# Fitting a helical minibinder to a PhiE125 gp8 family phage protein

The target, a PhiE125 gp8 family phage protein from an unclassified Novosphingobium (possibly a single domain of it): MWSSPAIVTAPAAEPLTLAAVKEFVRIDADIDSFDTELSALIAGVREDVERLASIRLVNQTVKLAAASFADLLHLPIGPVRSVDAITYTALDGTEATVDAAAYVLFGADLEQGVRPATGVTWPKPANLPDAIEIQLQVGYGADGTAVPPAVRVAMLRAIRARFDDRPFDLEPALANHRIWLA

The starting minibinder, 94 residues long: QKFSLSFNEEGFREALEEFVELIEELERTGDEKEAKEIMEEAIDASRQLRYYLRKAAQNKDRSEDEEKLERQARSQLEKFEDYLDRRHEKRRRQ

Predicted complex (target, then binder):
């Protein structure tokens, strides 16, 4: 059982530039009357993609809570580039830090987890829904050029459809780029 | 026989007439500065016309006149799409 992610360090940019969106919808670069609306659409579609796929598009730092160390075998967000820290509430109610040498990030793409290092067992946390906290570096890259092309095209199509009052079903377009929770 | 309260045929016809005039003006102008000035209005008008098309599609008691209006609107929107493609291609070459 996982908390919703909390942003610790926000991404530096949106995954799509306003210029790229205007090019896709065929609005002249120097016509700025729709810039505010298009910028809002970029942010809205980004939020929808990140929610629907359980991903983060541009590099950012997030923090999540889990009830048990067993939950770490299947991280609920990605792509994970690295683990910054794992902390837990000990049986006496104090916060403790898991040594970085005690765990390993494993897996690839969007099927990632954290396991104990060889010969190590996890410590025993208090029985709390938020007993374990993990801080992660997530995202495909520093800007939107690292985002999978199929996701970029899906976002552009969603923005154009919303701008033009046309239908477009975003969720099926993301089927190959989402985390499936069991 | 009364029409549905959810359909505004007069507004639809006015939106279409405005859009037709804007497309004709865009096709006539050879001046890029004039084209930019008209483009803002044409984009807004096209979006308003698509709104009316969506509302008309929801009206199950459409008359023959309303269906003709829908066909005309779709035709004009296709002309605008063609104009946008030509303009985009022309500007890319510059």
């Amino acid at each position: 059982m996982w908390s919703s992610p909390a942003i610790v360090t926000a991404p530096a940019a949106e995954p799509l530039t306003l210029a790229a969106v205007k090019e896709f919808v065929r609005i002249d670069a120097d016509i700025d009357s729709f810039d505010t609306e298009l910028s809002a659409l970029i942010a809205g579609v980004r939020e929808d993609v990140e929610r629907l796929a359980s991903i983060r598009l541009v590099n950012q730092t997030v923090k999540l809570a889990a009830a048990s160390f067993a939950d770490l075998l299947h991280l609920p967000i990605g792509p994970v580039r690295s683990v910054d820290a794992i902390t837990y509430t000990a049986l006496d109610g104090t916060e403790a830090t898991v040594d970085a040498a005690a765990y390993v990030l494993f897996g690839a793409d969007l099927e990632q987890g954290v396991r104990p290092a060889t010969g190590v067992t996890w410590p025993k946390p208090a029985n709390l829904p938020d007993a374990i906290e993990i801080q992660l570096q997530v995202g495909y890259g520093a800007d939107g050029t690292a985002v999978p092309p199929a996701v970029r095209v899906a976002m552009l199509r969603a923005i154009r459809a919303r701008f033009d009052d046309r239908p477009f079903d975003l969720e099926p377009a993301l089927a190959n780029h989402r985390i499936w929770l069991a | 026989q009364k029409f549905s309260l959810s359909f505004n045929e007069e507004g639809f016809r006015e939106a279409l007439e405005e859009f037709v005039e804007l497309i004709e003006e865009l096709e006539r102008t050879g001046d890029e500065k004039e084209a930019k000035e008209i483009m803002e209005e044409a984009i807004d008008a096209s979006r308003q016309l698509r709104y009316y098309l969506r509302k008309a599609a929801q009206n199950k008691d459409r008359s023959e006149d309303e269906e003709k209006l829908e066909r005309q609107a779709r035709s004009q929107l296709e002309k605008f799409e063609d104009y946008l493609d030509r303009r985009h291609e022309k500007r890319r070459r510059q």

The site was largely acidic and drew on two stretches of the target. The first ran from Glu23 to Glu37 and included the basic Arg26, the acidic Asp28 and Asp30, the polar Ser33, and the hydrophobic Ile27, Ile31 and Phe34. The second comprised Phe163, Asp164, Asp165 and Arg166. The binder faced them with helices 2 and 3.

All structures and changes in binding described here were predicted by computation, not observed in experiments. Each variant was made from the running best and compared with it.

## 1. p.Glu40Val

Predicted binding was stronger with p.Glu40Val. In helix 2, the glutamate had rested against target Ile31 and hydrogen-bonded to target Ser33. Valine gave up that bond and settled against target Ser33 and Phe34. A compact hydrocarbon probably suited the neighbouring aromatic ring, and removing a negative charge near an acidic loop may also have counted. This variant became the running best.

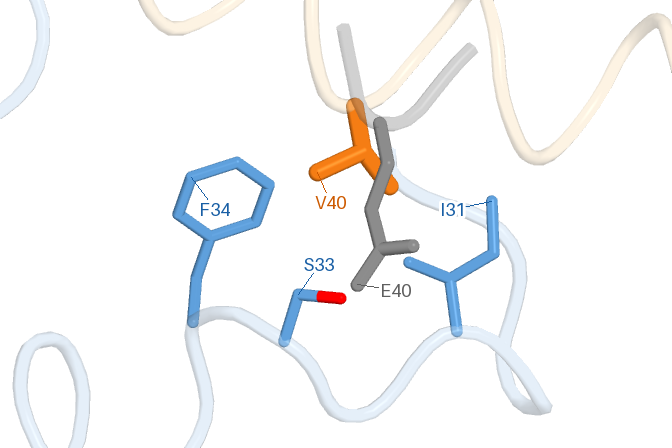
The p.Glu40Val substitution, with the old side chain in gray, the new one in orange, and target Ile31, Ser33 and Phe34 in blue. In every panel, a dashed line is a polar contact in that particular model; the text counts only contacts that most of the models share.

## 2. p.Arg13Lys, p.Met39Gln and p.Arg47Lys

Together, p.Arg13Lys, p.Met39Gln and p.Arg47Lys were predicted to weaken binding, and they were dropped. Position 13 in helix 1 made no lasting contact, and position 39 in helix 2 only grazed the target with either side chain. Lys47, also in helix 2, kept the salt bridge to target Glu37 and the contact with target Phe163, but lost arginine's hydrogen bond to that phenylalanine's backbone. This loss was a plausible cause, though it was not isolated.

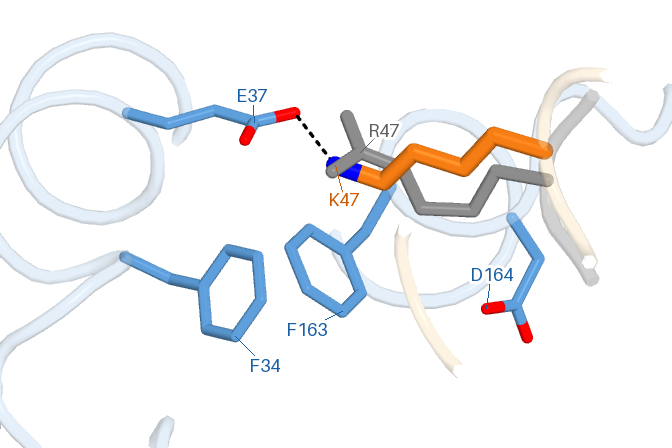
The p.Arg47Lys substitution beside target Phe34, Glu37, Phe163 and Asp164.

## 3. p.Arg87Lys

Predicted affinity decreased with p.Arg87Lys, so the arginine stayed. Both side chains formed a salt bridge from helix 3 to target Asp28. Farther away, binder Lys36 shifted its packing from target Ile31 to Asp30, and binder Ile43 lost contact with target Ile27. Lysine may have needed a different geometry to pair with the aspartate, disturbing the fit of helix 2.

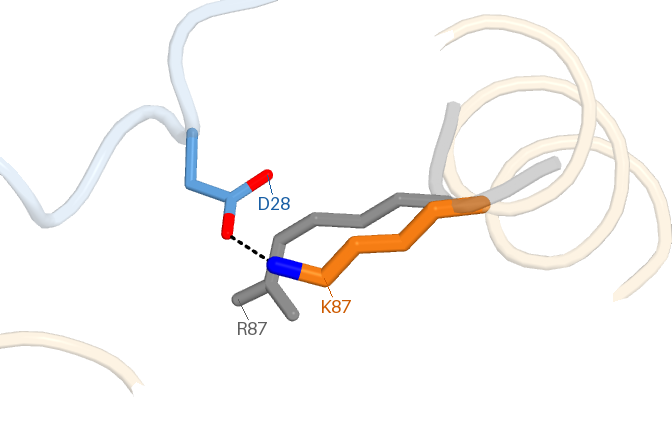
The p.Arg87Lys substitution with target Asp28.

## 4. p.Met39Gln, p.Arg54Phe and p.Ala57Glu

The helix 2 combination of p.Met39Gln, p.Arg54Phe and p.Ala57Glu was expected to hurt and was not kept. Gln39 made closer contact with target Ile31 than methionine had. Phe54 exchanged a salt bridge to target Asp165 for packing against target Arg166 and Pro167, while binder Arg50 parted from that arginine. Glu57 merely brushed target Arg166. Making the binder more negative opposite an acidic site may have outweighed the new contacts.

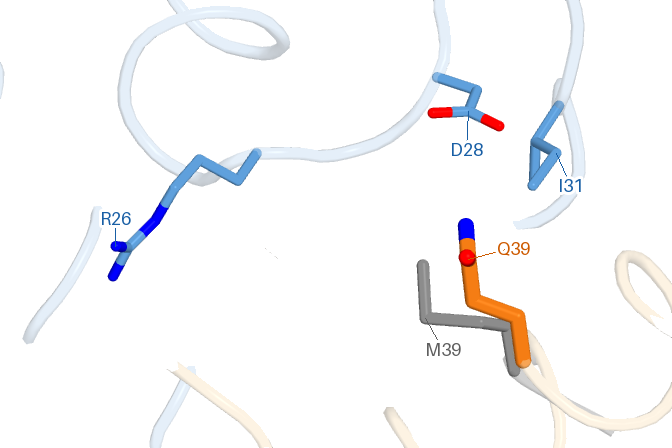
The p.Met39Gln substitution near target Arg26, Asp28 and Ile31.

## 5. p.Val40Ser

The substitution p.Val40Ser was predicted to diminish binding, and valine remained. Serine restored a hydrogen bond to target Ser33 but lacked valine's packing against target Phe34, and binder Ile43 slipped off target Ile27. The comparison suggested that a snug nonpolar fit was worth more here than a hydrogen bond, for which water competes.

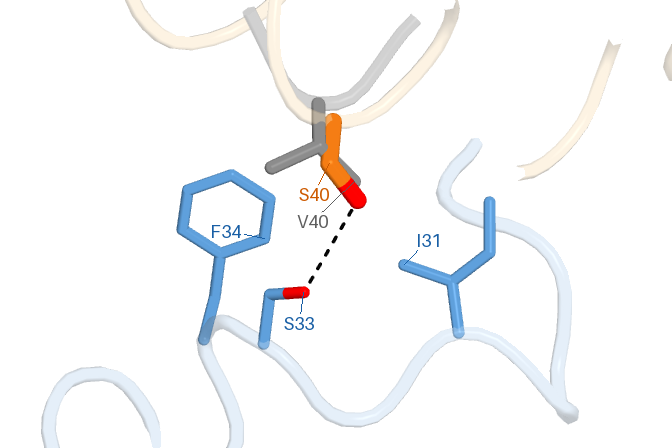
The p.Val40Ser substitution with target Ile31, Ser33 and Phe34.

## 6. p.Ser4Asn, p.Arg54Phe and p.His88Arg

Predicted binding was about the same with p.Ser4Asn, p.Arg54Phe and p.His88Arg, and the running best stood. Position 4, in a loop, never engaged the target steadily. Phe54 again traded the salt bridge to target Asp165 for contact with target Arg166 and Pro167. In helix 3, His88 had touched target Glu23 and Arg26, whereas Arg88 lay against target Asp28. Binder Arg50 gained a salt bridge to target Asp164, so gains and losses may have cancelled.

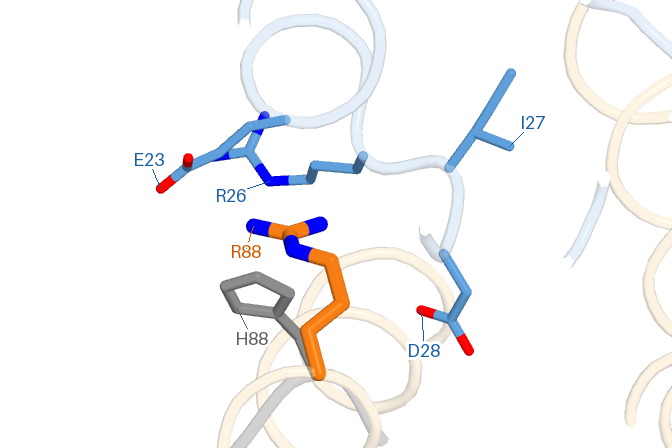
The p.His88Arg substitution, with the old binder laid onto the new pose, near target Glu23, Arg26, Ile27 and Asp28.

## 7. p.Met39Leu, p.Arg54Gly and p.Arg87Lys

With p.Met39Leu, p.Arg54Gly and p.Arg87Lys, predicted affinity decreased sharply, and the variant was discarded. No reliable bound arrangement emerged, so new contacts could not be assigned. Glycine could not replace the salt bridge from Arg54 to target Asp165, and it tends to destabilize helices. Lys87 had already been unfavorable alone, but each substitution's share remained unknown.

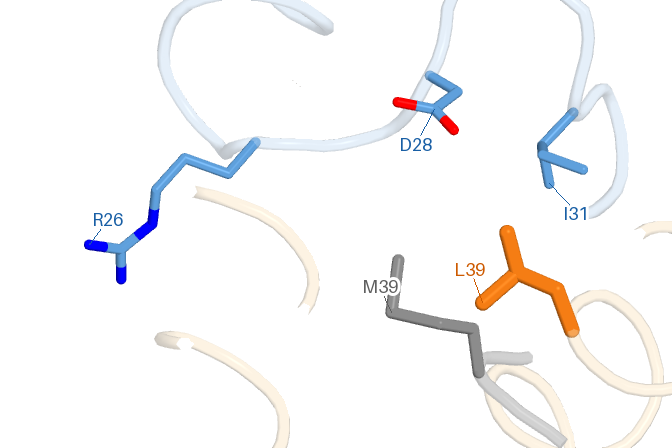
The p.Met39Leu substitution beside target Arg26, Asp28 and Ile31.

## 8. p.Lys36Val

On its own, p.Lys36Val was predicted to weaken binding greatly, and it was rejected. From helix 2, the lysine had formed a salt bridge with target Asp30 and leaned on target Ile31. The valine variant could not be placed on the target with confidence. Lysine's reach and charge together probably anchored the helix to this loop, and valine offered neither.

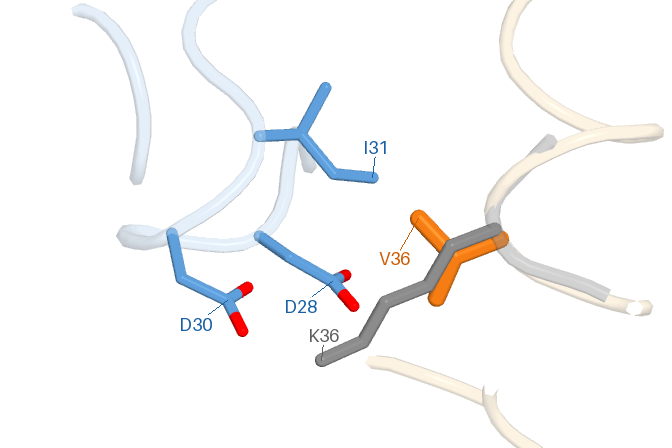
The p.Lys36Val variant laid onto the earlier design's pose, with target Asp28, Asp30 and Ile31.

## 9. p.Val40Tyr

Predicted binding was far weaker with p.Val40Tyr, so Val40 was retained. Where valine had met target Ser33 and Phe34, tyrosine spread across target Ile27, Ile31 and Phe34 and hydrogen-bonded to the backbone of target Asp28. Binder Ile43, however, lost its hold on target Ile27 and Phe163. The large ring apparently made its own contacts at the expense of its neighbour's hydrophobic fit.

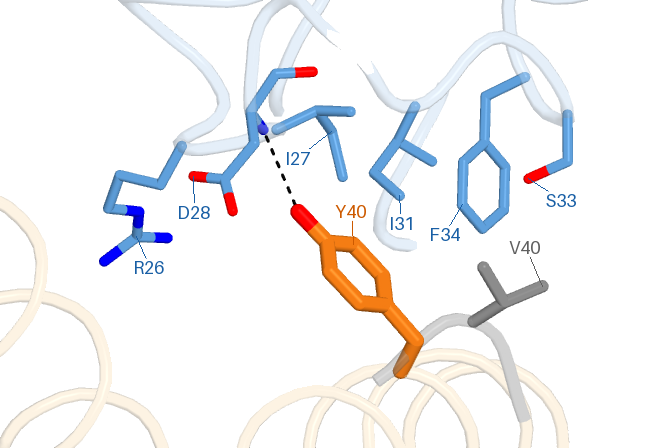
The p.Val40Tyr substitution among target Arg26, Ile27, Asp28, Ile31, Ser33 and Phe34.

## 10. p.Val40Ala, p.Asp44Asn and p.Arg50Trp

Combining p.Val40Ala, p.Asp44Asn and p.Arg50Trp in helix 2 was predicted to diminish binding, and none was kept. Alanine scarcely reached target Ser33 and Phe34, while Asn44 preserved aspartate's contact with the latter. Trp50 lay against target Asp164 and Arg166 as arginine had, but binder Glu81 lost its salt bridge to target Arg166. Either the thinner packing or the missing ion pair could have contributed.

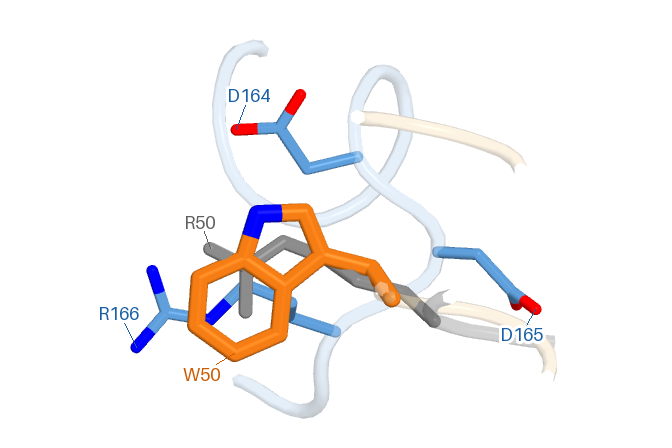
The p.Arg50Trp substitution with target Asp164, Asp165 and Arg166.

## 11. p.Val40Met, p.Arg47Lys and p.His88Tyr

The set p.Val40Met, p.Arg47Lys and p.His88Tyr was expected to hurt severely and went no further. The modelled complex was too uncertain for contacts to explain the result. Methionine may have crowded the space beside target Phe34, and lysine may again have missed the backbone of target Phe163, but neither effect was isolated.

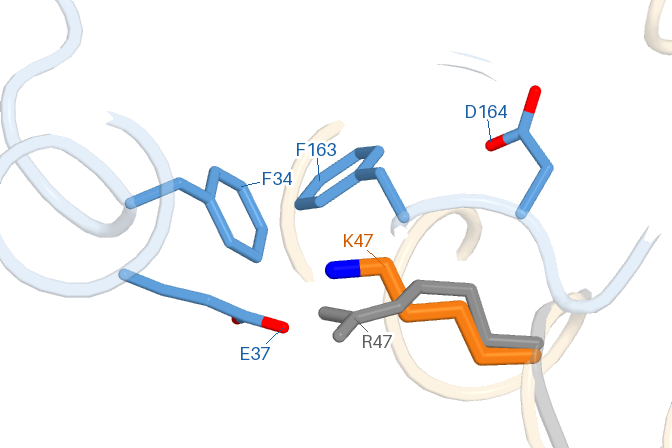
The p.Arg47Lys substitution, with the variant laid onto the earlier design's pose, near target Phe34, Glu37, Phe163 and Asp164.

## 12. p.Arg91Lys

Predicted affinity was essentially unchanged by p.Arg91Lys, which was not adopted. Late in helix 3, lysine kept the salt bridge to target Asp28 without arginine's packing against it. A positive charge seemed sufficient here, unlike at position 87, even though both positions paired with the same aspartate.

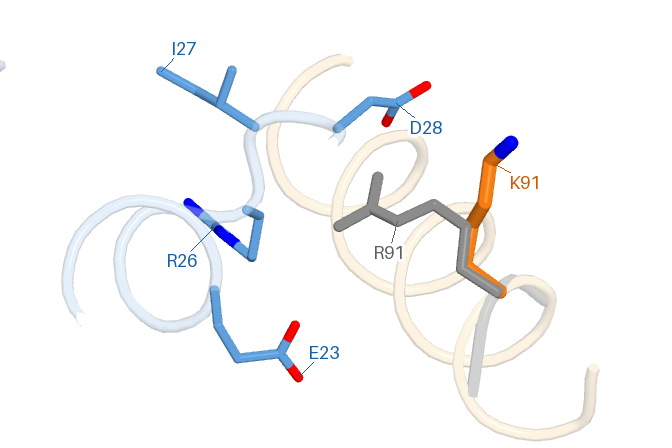
The p.Arg91Lys substitution beside target Glu23, Arg26, Ile27 and Asp28.

## 13. p.Phe19Leu, p.Tyr51Val and p.His88Arg

Together, p.Phe19Leu, p.Tyr51Val and p.His88Arg were predicted to strengthen binding, and all three joined Val40 in the running best. Position 19 in helix 1 had no persistent target contact before or after. In helix 2, Val51 packed against target Asp165, to which the backbone of Tyr51 had hydrogen-bonded. Arg88 kept histidine's packing against target Glu23 and Arg26, and replaced its hydrogen bond to that glutamate with bonds to the backbone of target Glu23 and Phe24.

Arginine is well suited to reaching backbone carbonyls, which may have offset the like charge of target Arg26 nearby. Yet Arg88 had sat differently in variant 6, with no net gain, so the credit belonged to the combination.

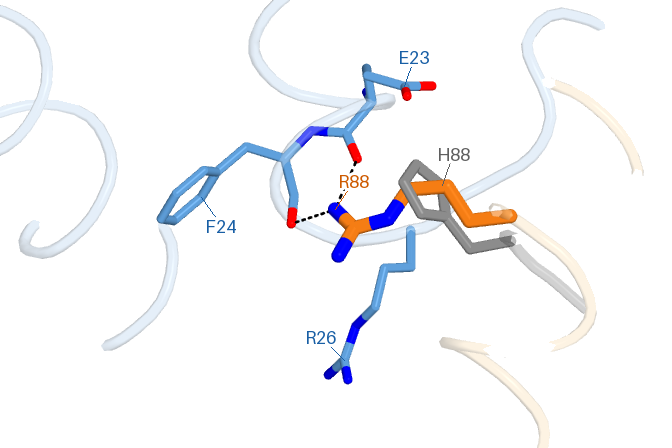
The p.His88Arg substitution with target Glu23, Phe24 and Arg26.

## 14. p.Leu84Tyr

With p.Leu84Tyr, predicted binding was weaker, and leucine stayed. Both helix 3 side chains rested on target Arg26, but with tyrosine present, binder Glu81 lost its salt bridge to that residue. Binder Ile43 also left target Ile27, and binder Arg88 lost its bond to the backbone of target Glu23. The bulkier ring probably disturbed the fit more than new salt bridges from binder Arg88 and Arg91 could repay.

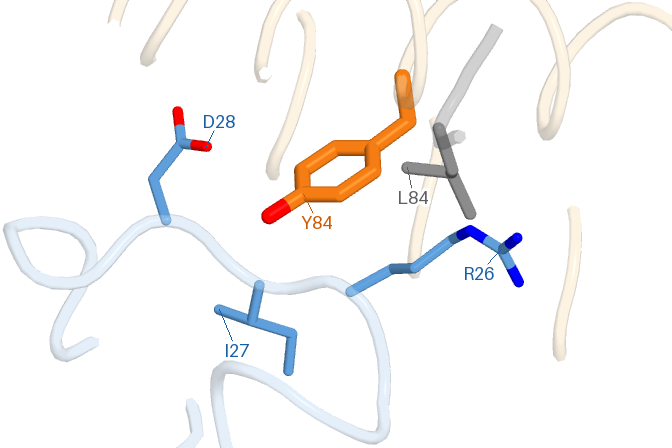
The p.Leu84Tyr substitution near target Arg26, Ile27 and Asp28.

## 15. p.Lys36Arg, p.Leu84Met and p.Arg87Glu

Predicted affinity decreased steeply with p.Lys36Arg, p.Leu84Met and p.Arg87Glu, and they were set aside. Arg36 reproduced lysine's contacts with target Asp30 and Ile31, and Met84 still lay on target Arg26. Glu87 lost the salt bridge to target Asp28 and found no other stable partner. Charge reversal opposite that aspartate was the likeliest cause, although it was not tested alone.

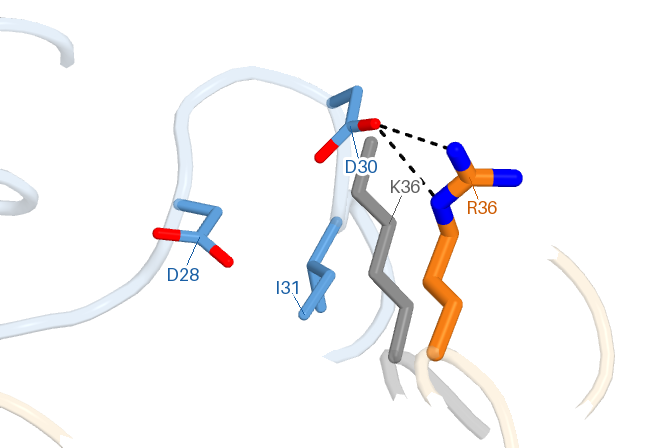
The p.Lys36Arg substitution with target Asp28, Asp30 and Ile31.

## 16. p.Glu81Val

The substitution p.Glu81Val was expected to hurt and was not carried forward. From helix 3, glutamate had formed salt bridges with target Arg26 and Arg166, linking the two stretches of the site. Valine only skimmed target Arg26, and binder Arg88 lost its hydrogen bonds to the target backbone. This basic spot in an acidic surface appeared to call for a carboxylate.

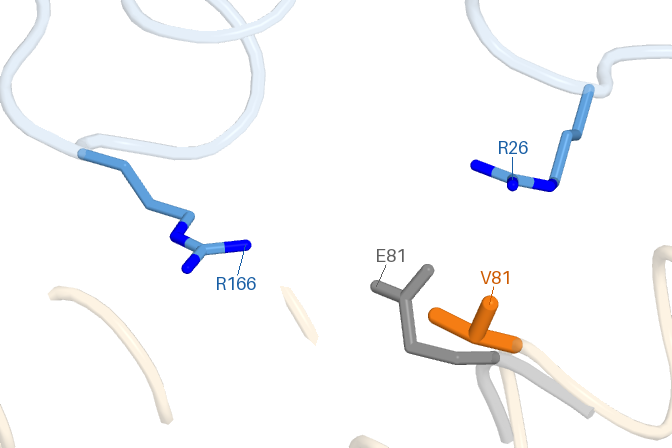
The p.Glu81Val substitution with target Arg26 and Arg166.

## 17. p.Glu81Asp

Predicted binding held about level with p.Glu81Asp, and the running best kept its glutamate. Aspartate preserved the salt bridges to target Arg26 and Arg166, and its backbone added a hydrogen bond to the former. Set beside the valine result, this suggested that charge mattered more than exact length.

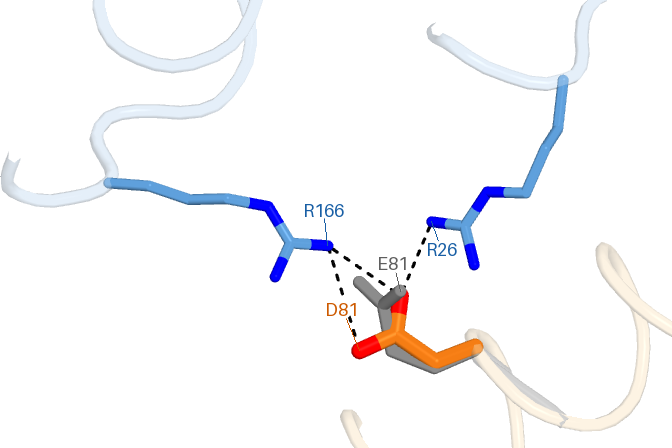
The p.Glu81Asp substitution beside target Arg26 and Arg166.

## 18. p.Arg88Tyr

The substitution p.Arg88Tyr was predicted to weaken binding, so Arg88 remained. Tyrosine hydrogen-bonded to target Glu23 and lay against it and target Arg26, much as the original histidine had. The bonds to the backbone of target Glu23 and Phe24 disappeared, as did a salt bridge from binder Arg92 to target Glu23. These losses apparently outweighed any relief of charge repulsion.

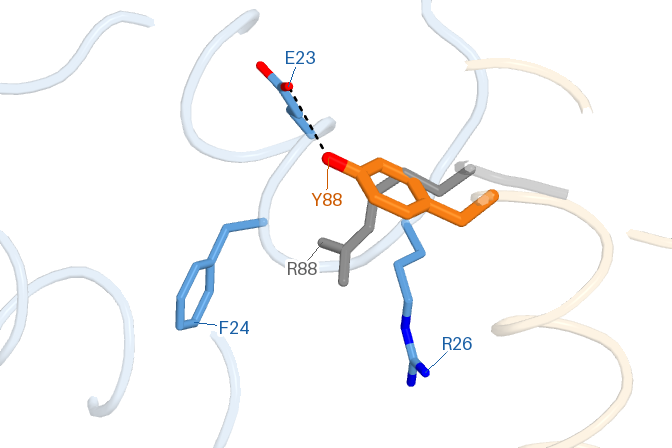
The p.Arg88Tyr substitution with target Glu23, Phe24 and Arg26.

## The resulting design and the target's preferences

The best design overall was variant 13, carrying p.Phe19Leu, p.Glu40Val, p.Tyr51Val and p.His88Arg. Its predicted binding was far stronger than that of the starting design, and its interface was modelled with confidence.

Its sequence: QKFSLSFNEEGFREALEELVELIEELERTGDEKEAKEIMVEAIDASRQLRVYLRKAAQNKDRSEDEEKLERQARSQLEKFEDYLDRRREKRRRQ

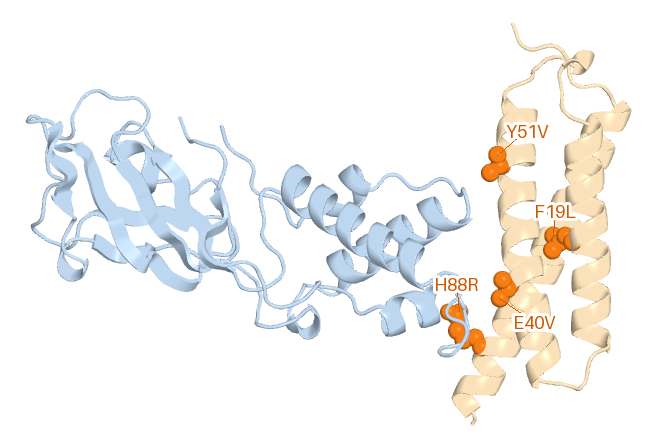
The whole final complex, with the target in pale blue, the binder in pale orange and the side chains that differ from the start as orange spheres.

On helix 2, the predictions favored a compact hydrophobic centre flanked by long, positive side chains. Val40 fitted against target Ser33 and Phe34 while leaving Ile43 in contact with target Ile27, Phe34 and Phe163. Around them, binder Lys36, Arg47 and Arg54 paired with target Asp30, Glu37 and Asp165, respectively, with the clearest evidence for Lys36.

On helix 3, they favored a carboxylate at position 81 for target Arg26 and Arg166, and leucine over tyrosine at 84. Binder Asp85, never varied, also paired with target Arg26. Target Asp28 was best served by arginine at 87 and by either arginine or lysine at 91. Arginine at 88, in the company of Leu19 and Val51, was favored for reaching the target backbone.

The predictions argued against polar or bulky residues at position 40, against stripping the charge from 36 or 81, and against combinations that put new acids opposite the target's own. They also discouraged judging a side chain by its own contacts, since several variants kept or gained local contacts while loosening those of Ile43.